Nanobody replacements against a VOC domain-containing protein

The target, a VOC domain-containing protein: MTQYPRTFSHIGLSVPNVDAAVEFYSKVMGFYVIMPPTDVTEDDSDIGVMCTDVFGPEWRKLRIAHMATGDRVGIELFEFDGNYPPENNMDFRRNGTFHFCIQDPDVEGLVQKIVAAGGKQRMPIRYYYPGEKPYRMVYVEDPFGIVFELYSHSYELTYSSGAYNS

The starting nanobody, numbered sequentially along its chain: QVQLQESGGGLVQPGGSLRLSCIASGRTDSIIAMGWFRQVPGKERTFVSGITLSDDGTYYVNSVKGRFTISRDRAKNTVYLQMNSLKPEDTAVYYCAAVVEGETDFYWGQGTQVTVSS

A model of the two together, with the target as the first chain:
């Protein structure tokens, strides 16, 4: 009997420098470190075999950090060995995940911190109910080009109020 | 429009210091963040340091932490980058950048050359 709703556990981000990413996501985004950057190599250890099952052969080595948001959702930061391809921080016509969203009632203040830390604001801040509600959104990039959204209010509240009716 | 003018670049020996300045003019009241990027020939500009203008929060790329300090003079619309313990790998053209509230593109200065060689 499998009647339980599943919960969202974590997301993984591939980053060119895990130390820099931990600093950004802790200092700017307020996430906290569960496990600091740790080396893992392609070897016969239990974790090495598991990673080879996940990534296939020739991943050689990686560094991984584990963080959590204020809502205790996990953020995994991976730094893989080798040159990073400059592919696609947002390709909305390619199948797959292309953004995630973080909630902060002070969207404007967080955008300032993101851009001061080397990130980017991708659009003007917009309202879902102009003139009626304070619900705001914006797309940004972290310093590594990873695209994400900021919401001022909860996802459920934003969309339960008839967001597309105007 | 925002205009940015850098100064303070030059030639310095390893271990030396330089102080870069960036003066903003034009629509300066709308600037929310300023900072520095650098570019080595054949590569893209990369983030060095930034400062939020609301609360003076400072940010640095790992390779310069503890060596570089960003600061500003609010009255003069000027941002500084104090660069200490300079290394040959810090050699680059340094660009001042400004971010205007609600706009997606950065405003850039013309760049100032920093060369660290023995």

All structures and binding outcomes here are predictions drawn from modeled interfaces, not measurements.

1. The Y59→W mutant, altered in CDR2, is predicted to bind far more weakly than its parent, the starting design. The binder's Y59 lies against K27, V28, K113, A116 and A117 of the target, bridging two helical stretches. Those small hydrophobic side chains and lysine stems make a natural seat for a flat ring. With tryptophan there, the complex can no longer be modeled with confidence. The larger indole may not fit, or the tyrosine hydroxyl may matter. The parent stays.

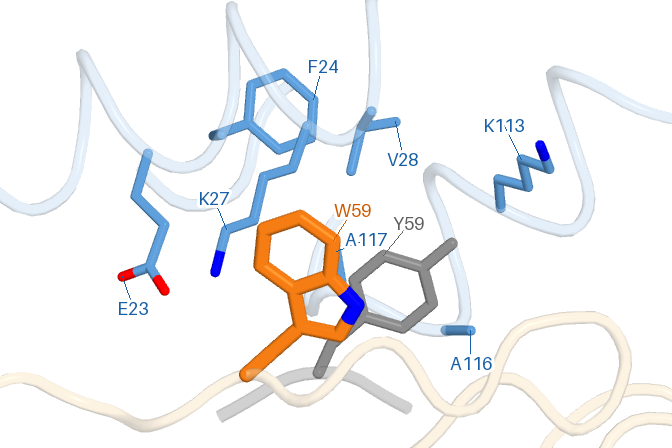
Y59→W among target residues including K27, V28, K113, A116 and A117, with the old side chain in gray, the new one in orange and the target's residues in blue. Each close-up shows one of several predicted models, with close polar atoms joined by dashes; the text counts only contacts that most of the models share.

2. The predicted effect of I51→V, also in CDR2, is about neutral. Isoleucine only grazes the target's A116, and valine does the same. Trimming one carbon from a side chain so little involved in the interface would be expected to matter little. The parent keeps I51.

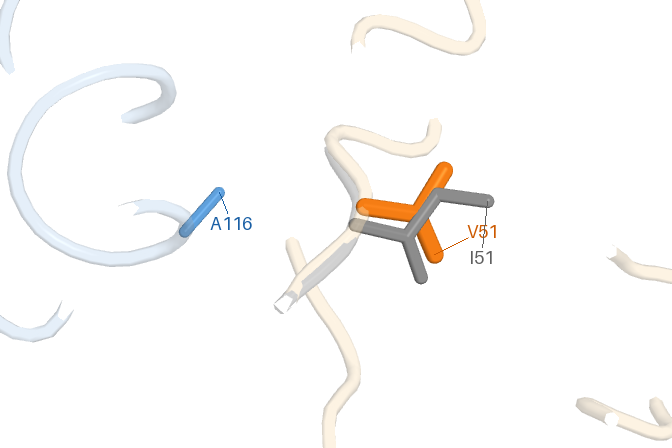
I51→V with the target's A116.

3. Under Y59→W/F106→T, predicted binding is much worse than the parent's, and no reliable pose emerges. This mutant again disturbs the CDR2 tyrosine that spans the target's helices. It also puts a small polar residue in place of a CDR3 phenylalanine that just brushes the target's G119. Since Y59→W alone produces a loss of this kind, we cannot read what F106→T contributes. Neither replacement is kept.

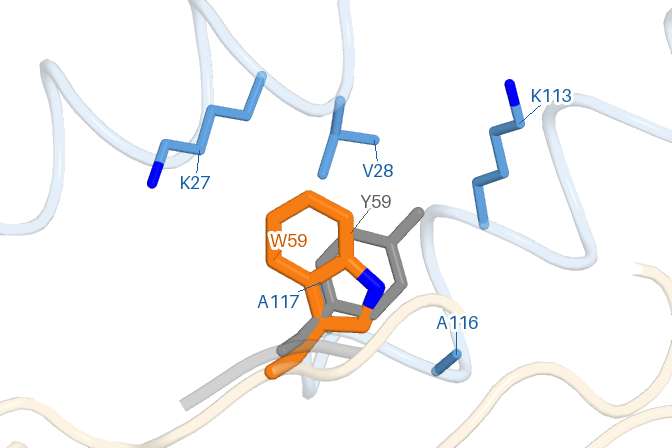
Y59→W with the target's K27, V28, K113, A116 and A117.

4. V99→Y, in CDR3, comes out as favorable for predicted binding. Valine reaches only the target's V115. Tyrosine keeps that contact and extends to Q121, in the loop beyond the helix, where it both packs and forms a hydrogen bond. The binder's F106 now settles against V115 as well. A long aromatic side chain with a polar tip seems well suited to a spot where a hydrophobic helix surface meets a glutamine. This mutant becomes the parent.

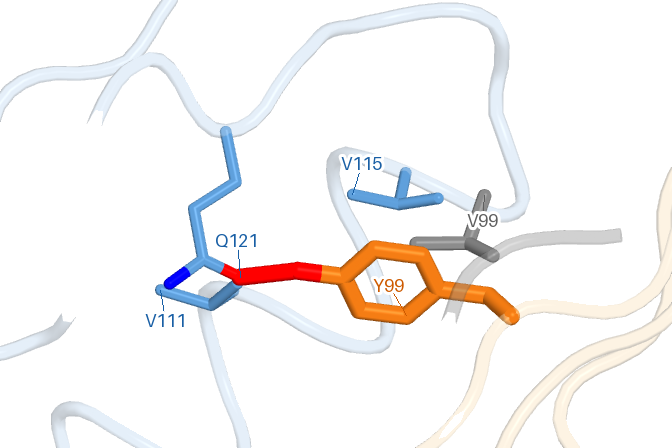
V99→Y with the target's V111, V115 and Q121.

5. With I51→L, predicted affinity is essentially maintained. Leucine, like isoleucine and valine before it, makes only marginal contact with the target's A116. This CDR2 position appears indifferent to the exact shape of its aliphatic side chain. The parent is unchanged.

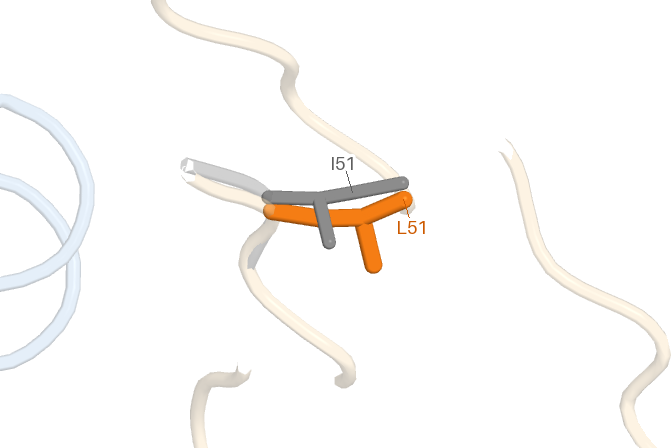
I51→L, with no target residue near enough to be drawn.

6. The T52→V/Y99→V mutant is a weaker binder than the parent in the prediction. In CDR2, T52 rests against the target's Q112, K113 and A116. Valine, similar in shape but lacking the hydroxyl, keeps the first two and loses A116. In CDR3, the return to valine gives up both the packing and the hydrogen bond with the target's Q121. That reversal undoes the earlier gain and could account for the loss by itself, so the cost of T52→V, if any, is unresolved. The parent keeps T52 and Y99.

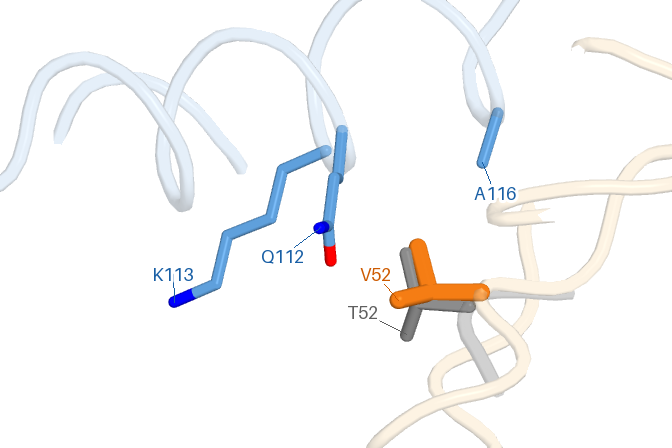
T52→V with the target's Q112, K113 and A116.

7. Set against the parent, the Y99→W mutant is predicted to bind about equally well. Tryptophan forfeits the hydrogen bond to the target's Q121 but still lies against that residue and V115, and it spreads onto V111 and Q112. Broader packing plausibly makes up for the lost polar contact. What tyrosine and tryptophan share, and valine lacks, is an aromatic ring system that reaches from the helix to Q121. With nothing gained, Y99 stays.

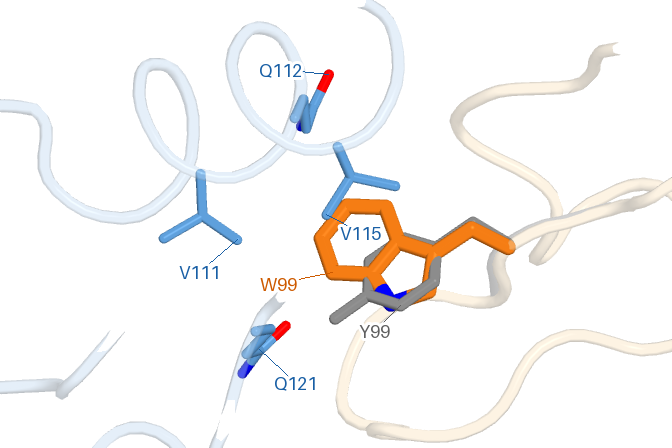
Y99→W with the target's V111, Q112, V115 and Q121.

8. The effect of G50→S/I51→L on predicted binding is a large reduction. Both CDR2 residues only skim the target's A116 in the parent, yet the mutant cannot be placed convincingly on the target. I51→L alone was neutral in this same parent, which points to G50→S. The sparse contacts do not explain so large an effect. Glycine may leave room for the target's helix to approach, or allow a backbone geometry that serine disfavors. Both replacements are dropped.

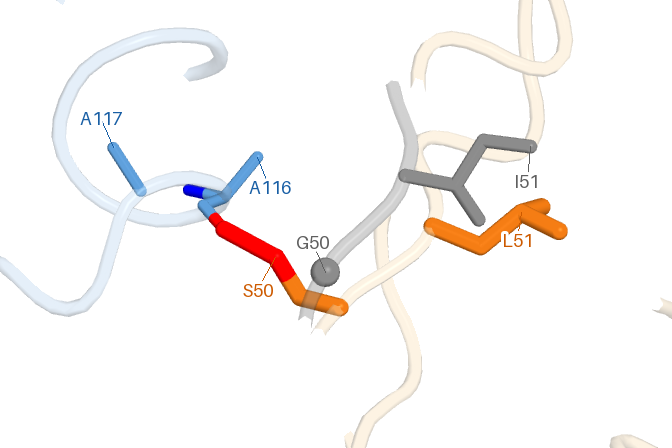
G50→S/I51→L with the target's A116 and A117.

9. Under Y59→S, binding is predicted to be far worse. The parent's CDR2 tyrosine covers K27, V28, A116 and A117 of the target, and the serine mutant has no dependable pose. Serine retains a hydroxyl but has neither the reach nor the flat surface to span the two helices. So a much smaller residue fares as poorly here as a larger one, and Y59 is retained.

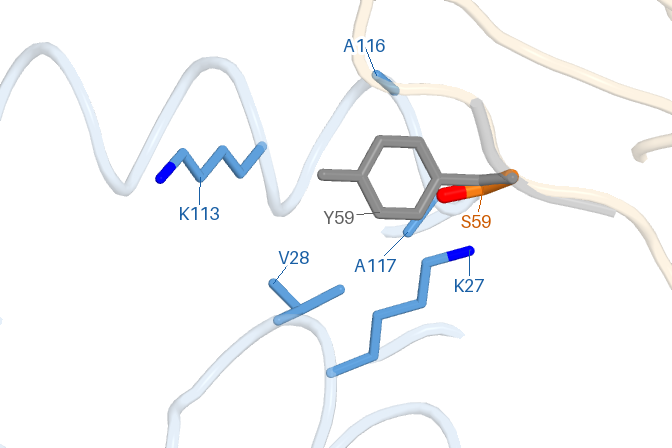
Y59→S with the target's K27, V28, K113, A116 and A117.

10. S54→A/T104→P registers as unfavorable for predicted binding. In CDR2, alanine cannot make the serine's hydrogen bond to the target's Q112 and is left with only a glancing contact. In CDR3, T104 lies along the target's loop at Q121, M123 and P124, whereas proline holds only M123 and also constrains the binder's backbone. The binder's Y99 picks up the target's V111, evidently without making up the difference. Either replacement could be responsible, and neither is carried forward.

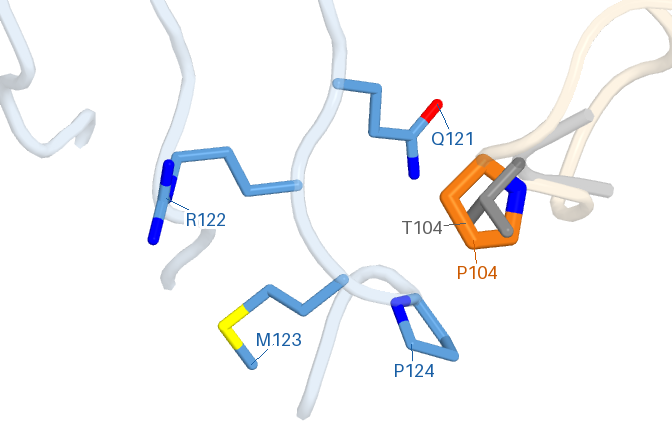
T104→P with the target's Q121, R122, M123 and P124.

11. With Y99→L/F106→Y, both in CDR3, predicted affinity falls below the parent's. Leucine at 99 keeps the target's V115 but, like valine, makes no contact with Q121. Tyrosine at 106 stays against V115 and adds a hydrogen bond to its backbone. The loss fits the idea that position 99 needs an aromatic reaching Q121, although the pairing prevents us from judging F106→Y separately. The parent stands.

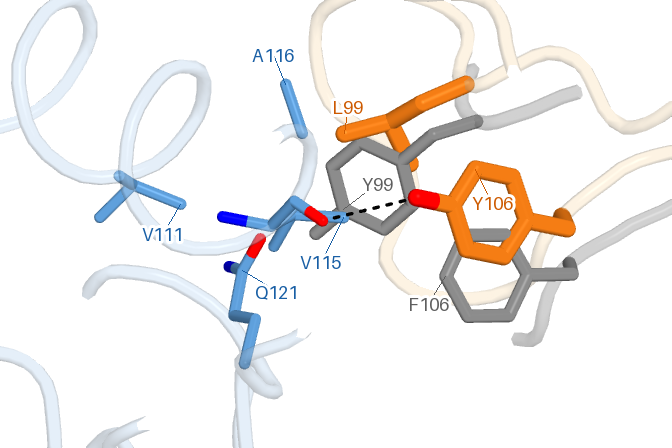
Y99→L/F106→Y with the target's V111, V115, A116 and Q121.

12. The Y59→L mutant is modeled as a much weaker binder than the parent. Leucine offers a hydrophobic side chain to the target's K27, V28, A116 and A117, but no trustworthy complex results. Hydrophobicity alone therefore seems insufficient at this CDR2 position. Taken with tryptophan and serine, this suggests that the site depends on the particular size and shape of tyrosine, perhaps including its hydroxyl. Y59 stays.

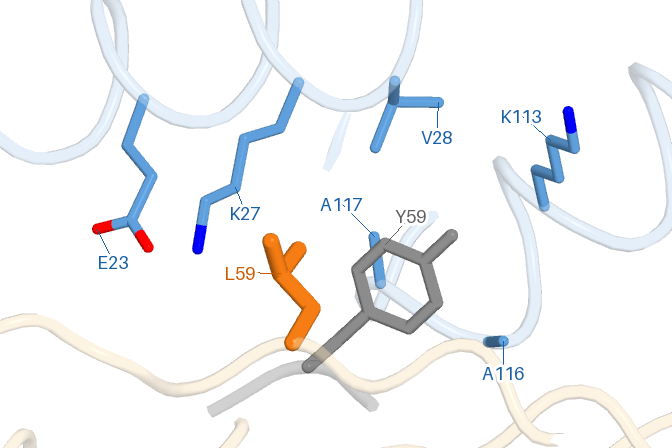
Y59→L with the target's E23, K27, V28, K113, A116 and A117.

13. Compared with the parent, the CDR1 mutant I32→T/A33→T is predicted to bind more tightly. Threonine at 32 keeps the isoleucine's contact with the target's Q112, and its smaller, more polar side chain may be a better neighbor for a glutamine. Threonine at 33 keeps the alanine's contact with the target's A116 and extends to V115, apparently filling more of the space along the helix. The binder's S54 loses its hydrogen bond to Q112, so that bond looks dispensable, at least in this setting. The gain belongs to the pair, since neither replacement is tested alone. This mutant is the new parent.

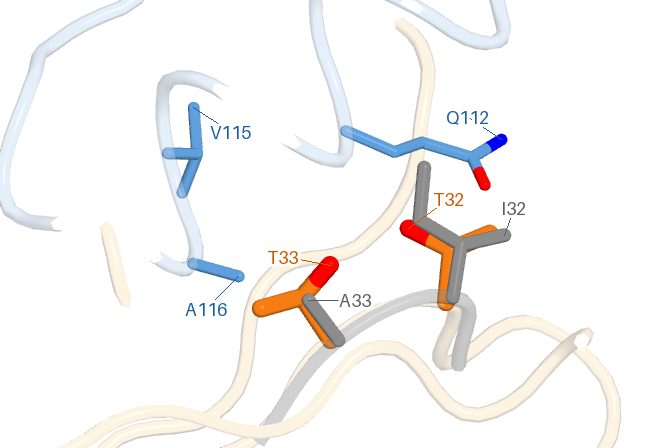
I32→T/A33→T with the target's Q112, V115 and A116.

14. The predicted effect of G50→R is a steep reduction in binding. Glycine sits in CDR2 just within reach of the target's A116, and with arginine in its place the binding mode becomes uncertain. A long, charged side chain would probably crowd the end of the target's helix, where A116 and A117 offer nothing to balance the charge. The parent keeps its glycine.

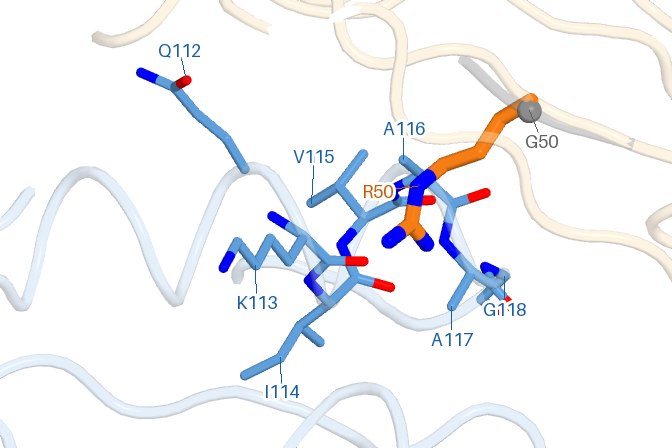
G50→R, laid onto the parent's pose, with the target's Q112 through G118.

15. Under G50→F, predicted binding is far worse than the parent's, again without a credible pose. Phenylalanine is uncharged and would ordinarily suit a surface like the target's A116. With small polar, long charged and now aromatic residues all faring badly, the likeliest reading is that this CDR2 position needs the empty space or backbone freedom of glycine. The replacement is discarded.

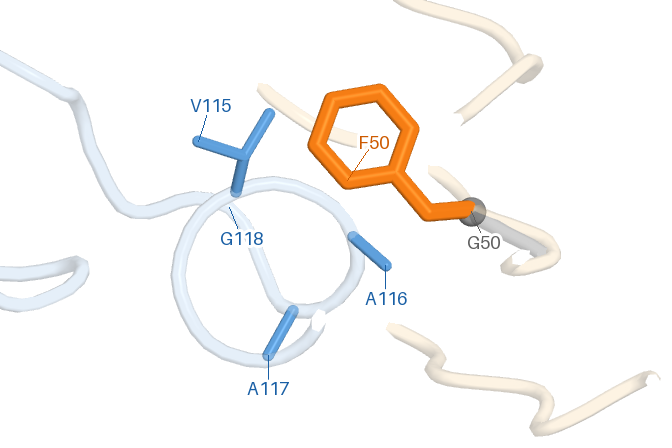
G50→F, laid onto the parent's pose, with the target's V115, A116, A117 and G118.

16. T104→V, in CDR3, counts as favorable for predicted binding. In the current parent, threonine contacts only the target's M123. Valine lies against both M123 and P124, and the binder's Y99 gains a contact with the target's Q112. Exchanging a hydroxyl for a methyl preserves the branched shape while presenting a fully nonpolar face to methionine and proline, which probably explains the gain. Proline at 104 is also nonpolar, but it did not reach the target's P124, so shape likely matters too. This mutant becomes the parent.

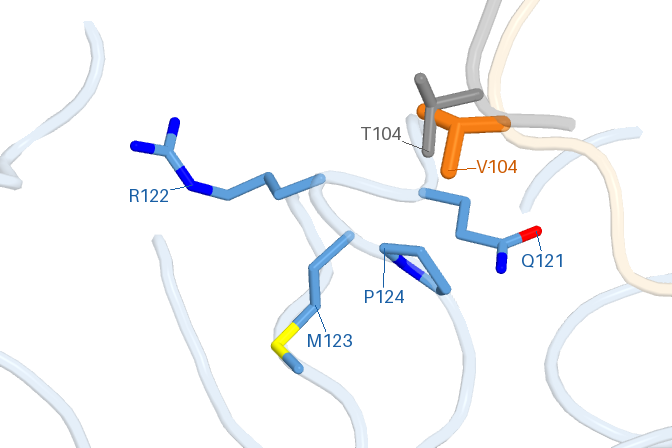
T104→V with the target's Q121, R122, M123 and P124.

17. With G50→L/E101→R, predicted affinity drops sharply, and the complex cannot be modeled reliably. In the parent, E101 of CDR3 sits against the target's E108, bringing two negative charges together, so arginine could in principle turn a repulsion into a salt bridge. But leucine takes the place of the CDR2 glycine beside the target's A116, and every other mutant altered there has also lost its pose. G50→L is thus the likelier cause, and the value of E101→R remains unknown. The parent is retained.

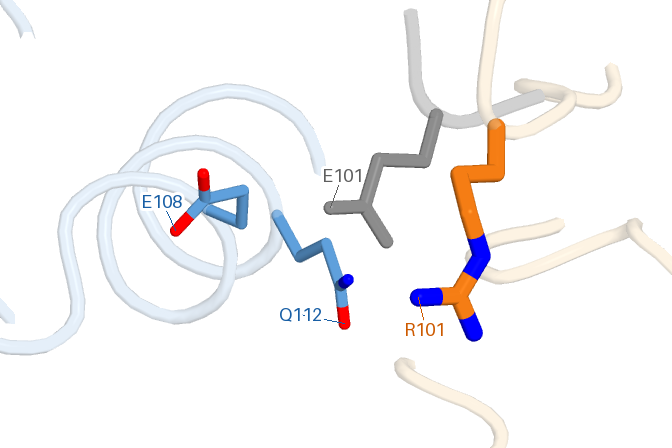
E101→R, laid onto the parent's pose, with the target's E108 and Q112.

The best design is mutant 16, which carries I32→T/A33→T/V99→Y/T104→V. It has a confidently modeled interface and is predicted to bind far better than the starting nanobody.

Its sequence: QVQLQESGGGLVQPGGSLRLSCIASGRTDSITTMGWFRQVPGKERTFVSGITLSDDGTYYVNSVKGRFTISRDRAKNTVYLQMNSLKPEDTAVYYCAAYVEGEVDFYWGQGTQVTVSS

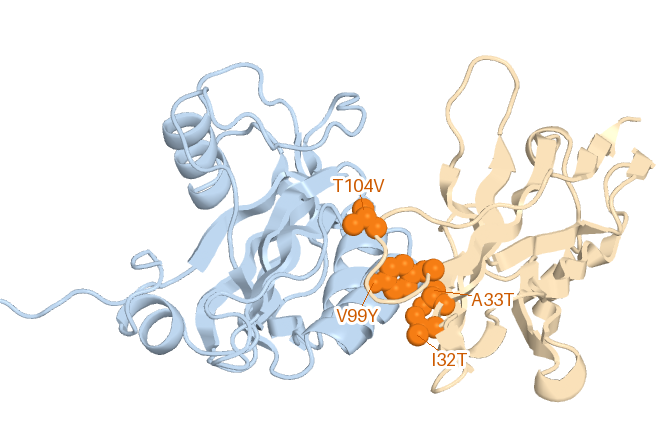
The final complex, with the target in pale blue, the binder in pale orange and the side chains that differ from the start as orange spheres.

The predictions favor a binder that fits closely around the target's helix from Q112 to A117, with support on either side. On one side, they favor tyrosine at binder position 59, bridging the target's A116 and A117 to K27 and V28, and glycine at 50. Nearby, the binder's framework F47 covers the target's A116 through G118, T58 makes a backbone hydrogen bond with K27, and framework K65 forms a salt bridge with E23, though none of these three is tested by replacement. Along the helix, the threonine pair at binder positions 32 and 33 is favored, and in the final model T33 hydrogen bonds to the backbone of the target's Q112.

On the other side, the predictions favor a large aromatic at binder position 99, tyrosine or tryptophan, reaching across the target's V115 to Q121, with F106 also against V115. A small, branched, nonpolar residue at 104 suits the target's M123 and P124. Binder position 51 tolerates conservative aliphatic replacements, and relieving the like charges of binder E101 and target E108 remains an open possibility. What the predictions argue against is adding a side chain at 50, replacing Y59, or shortening 99 to an aliphatic residue that falls short of the target's Q121.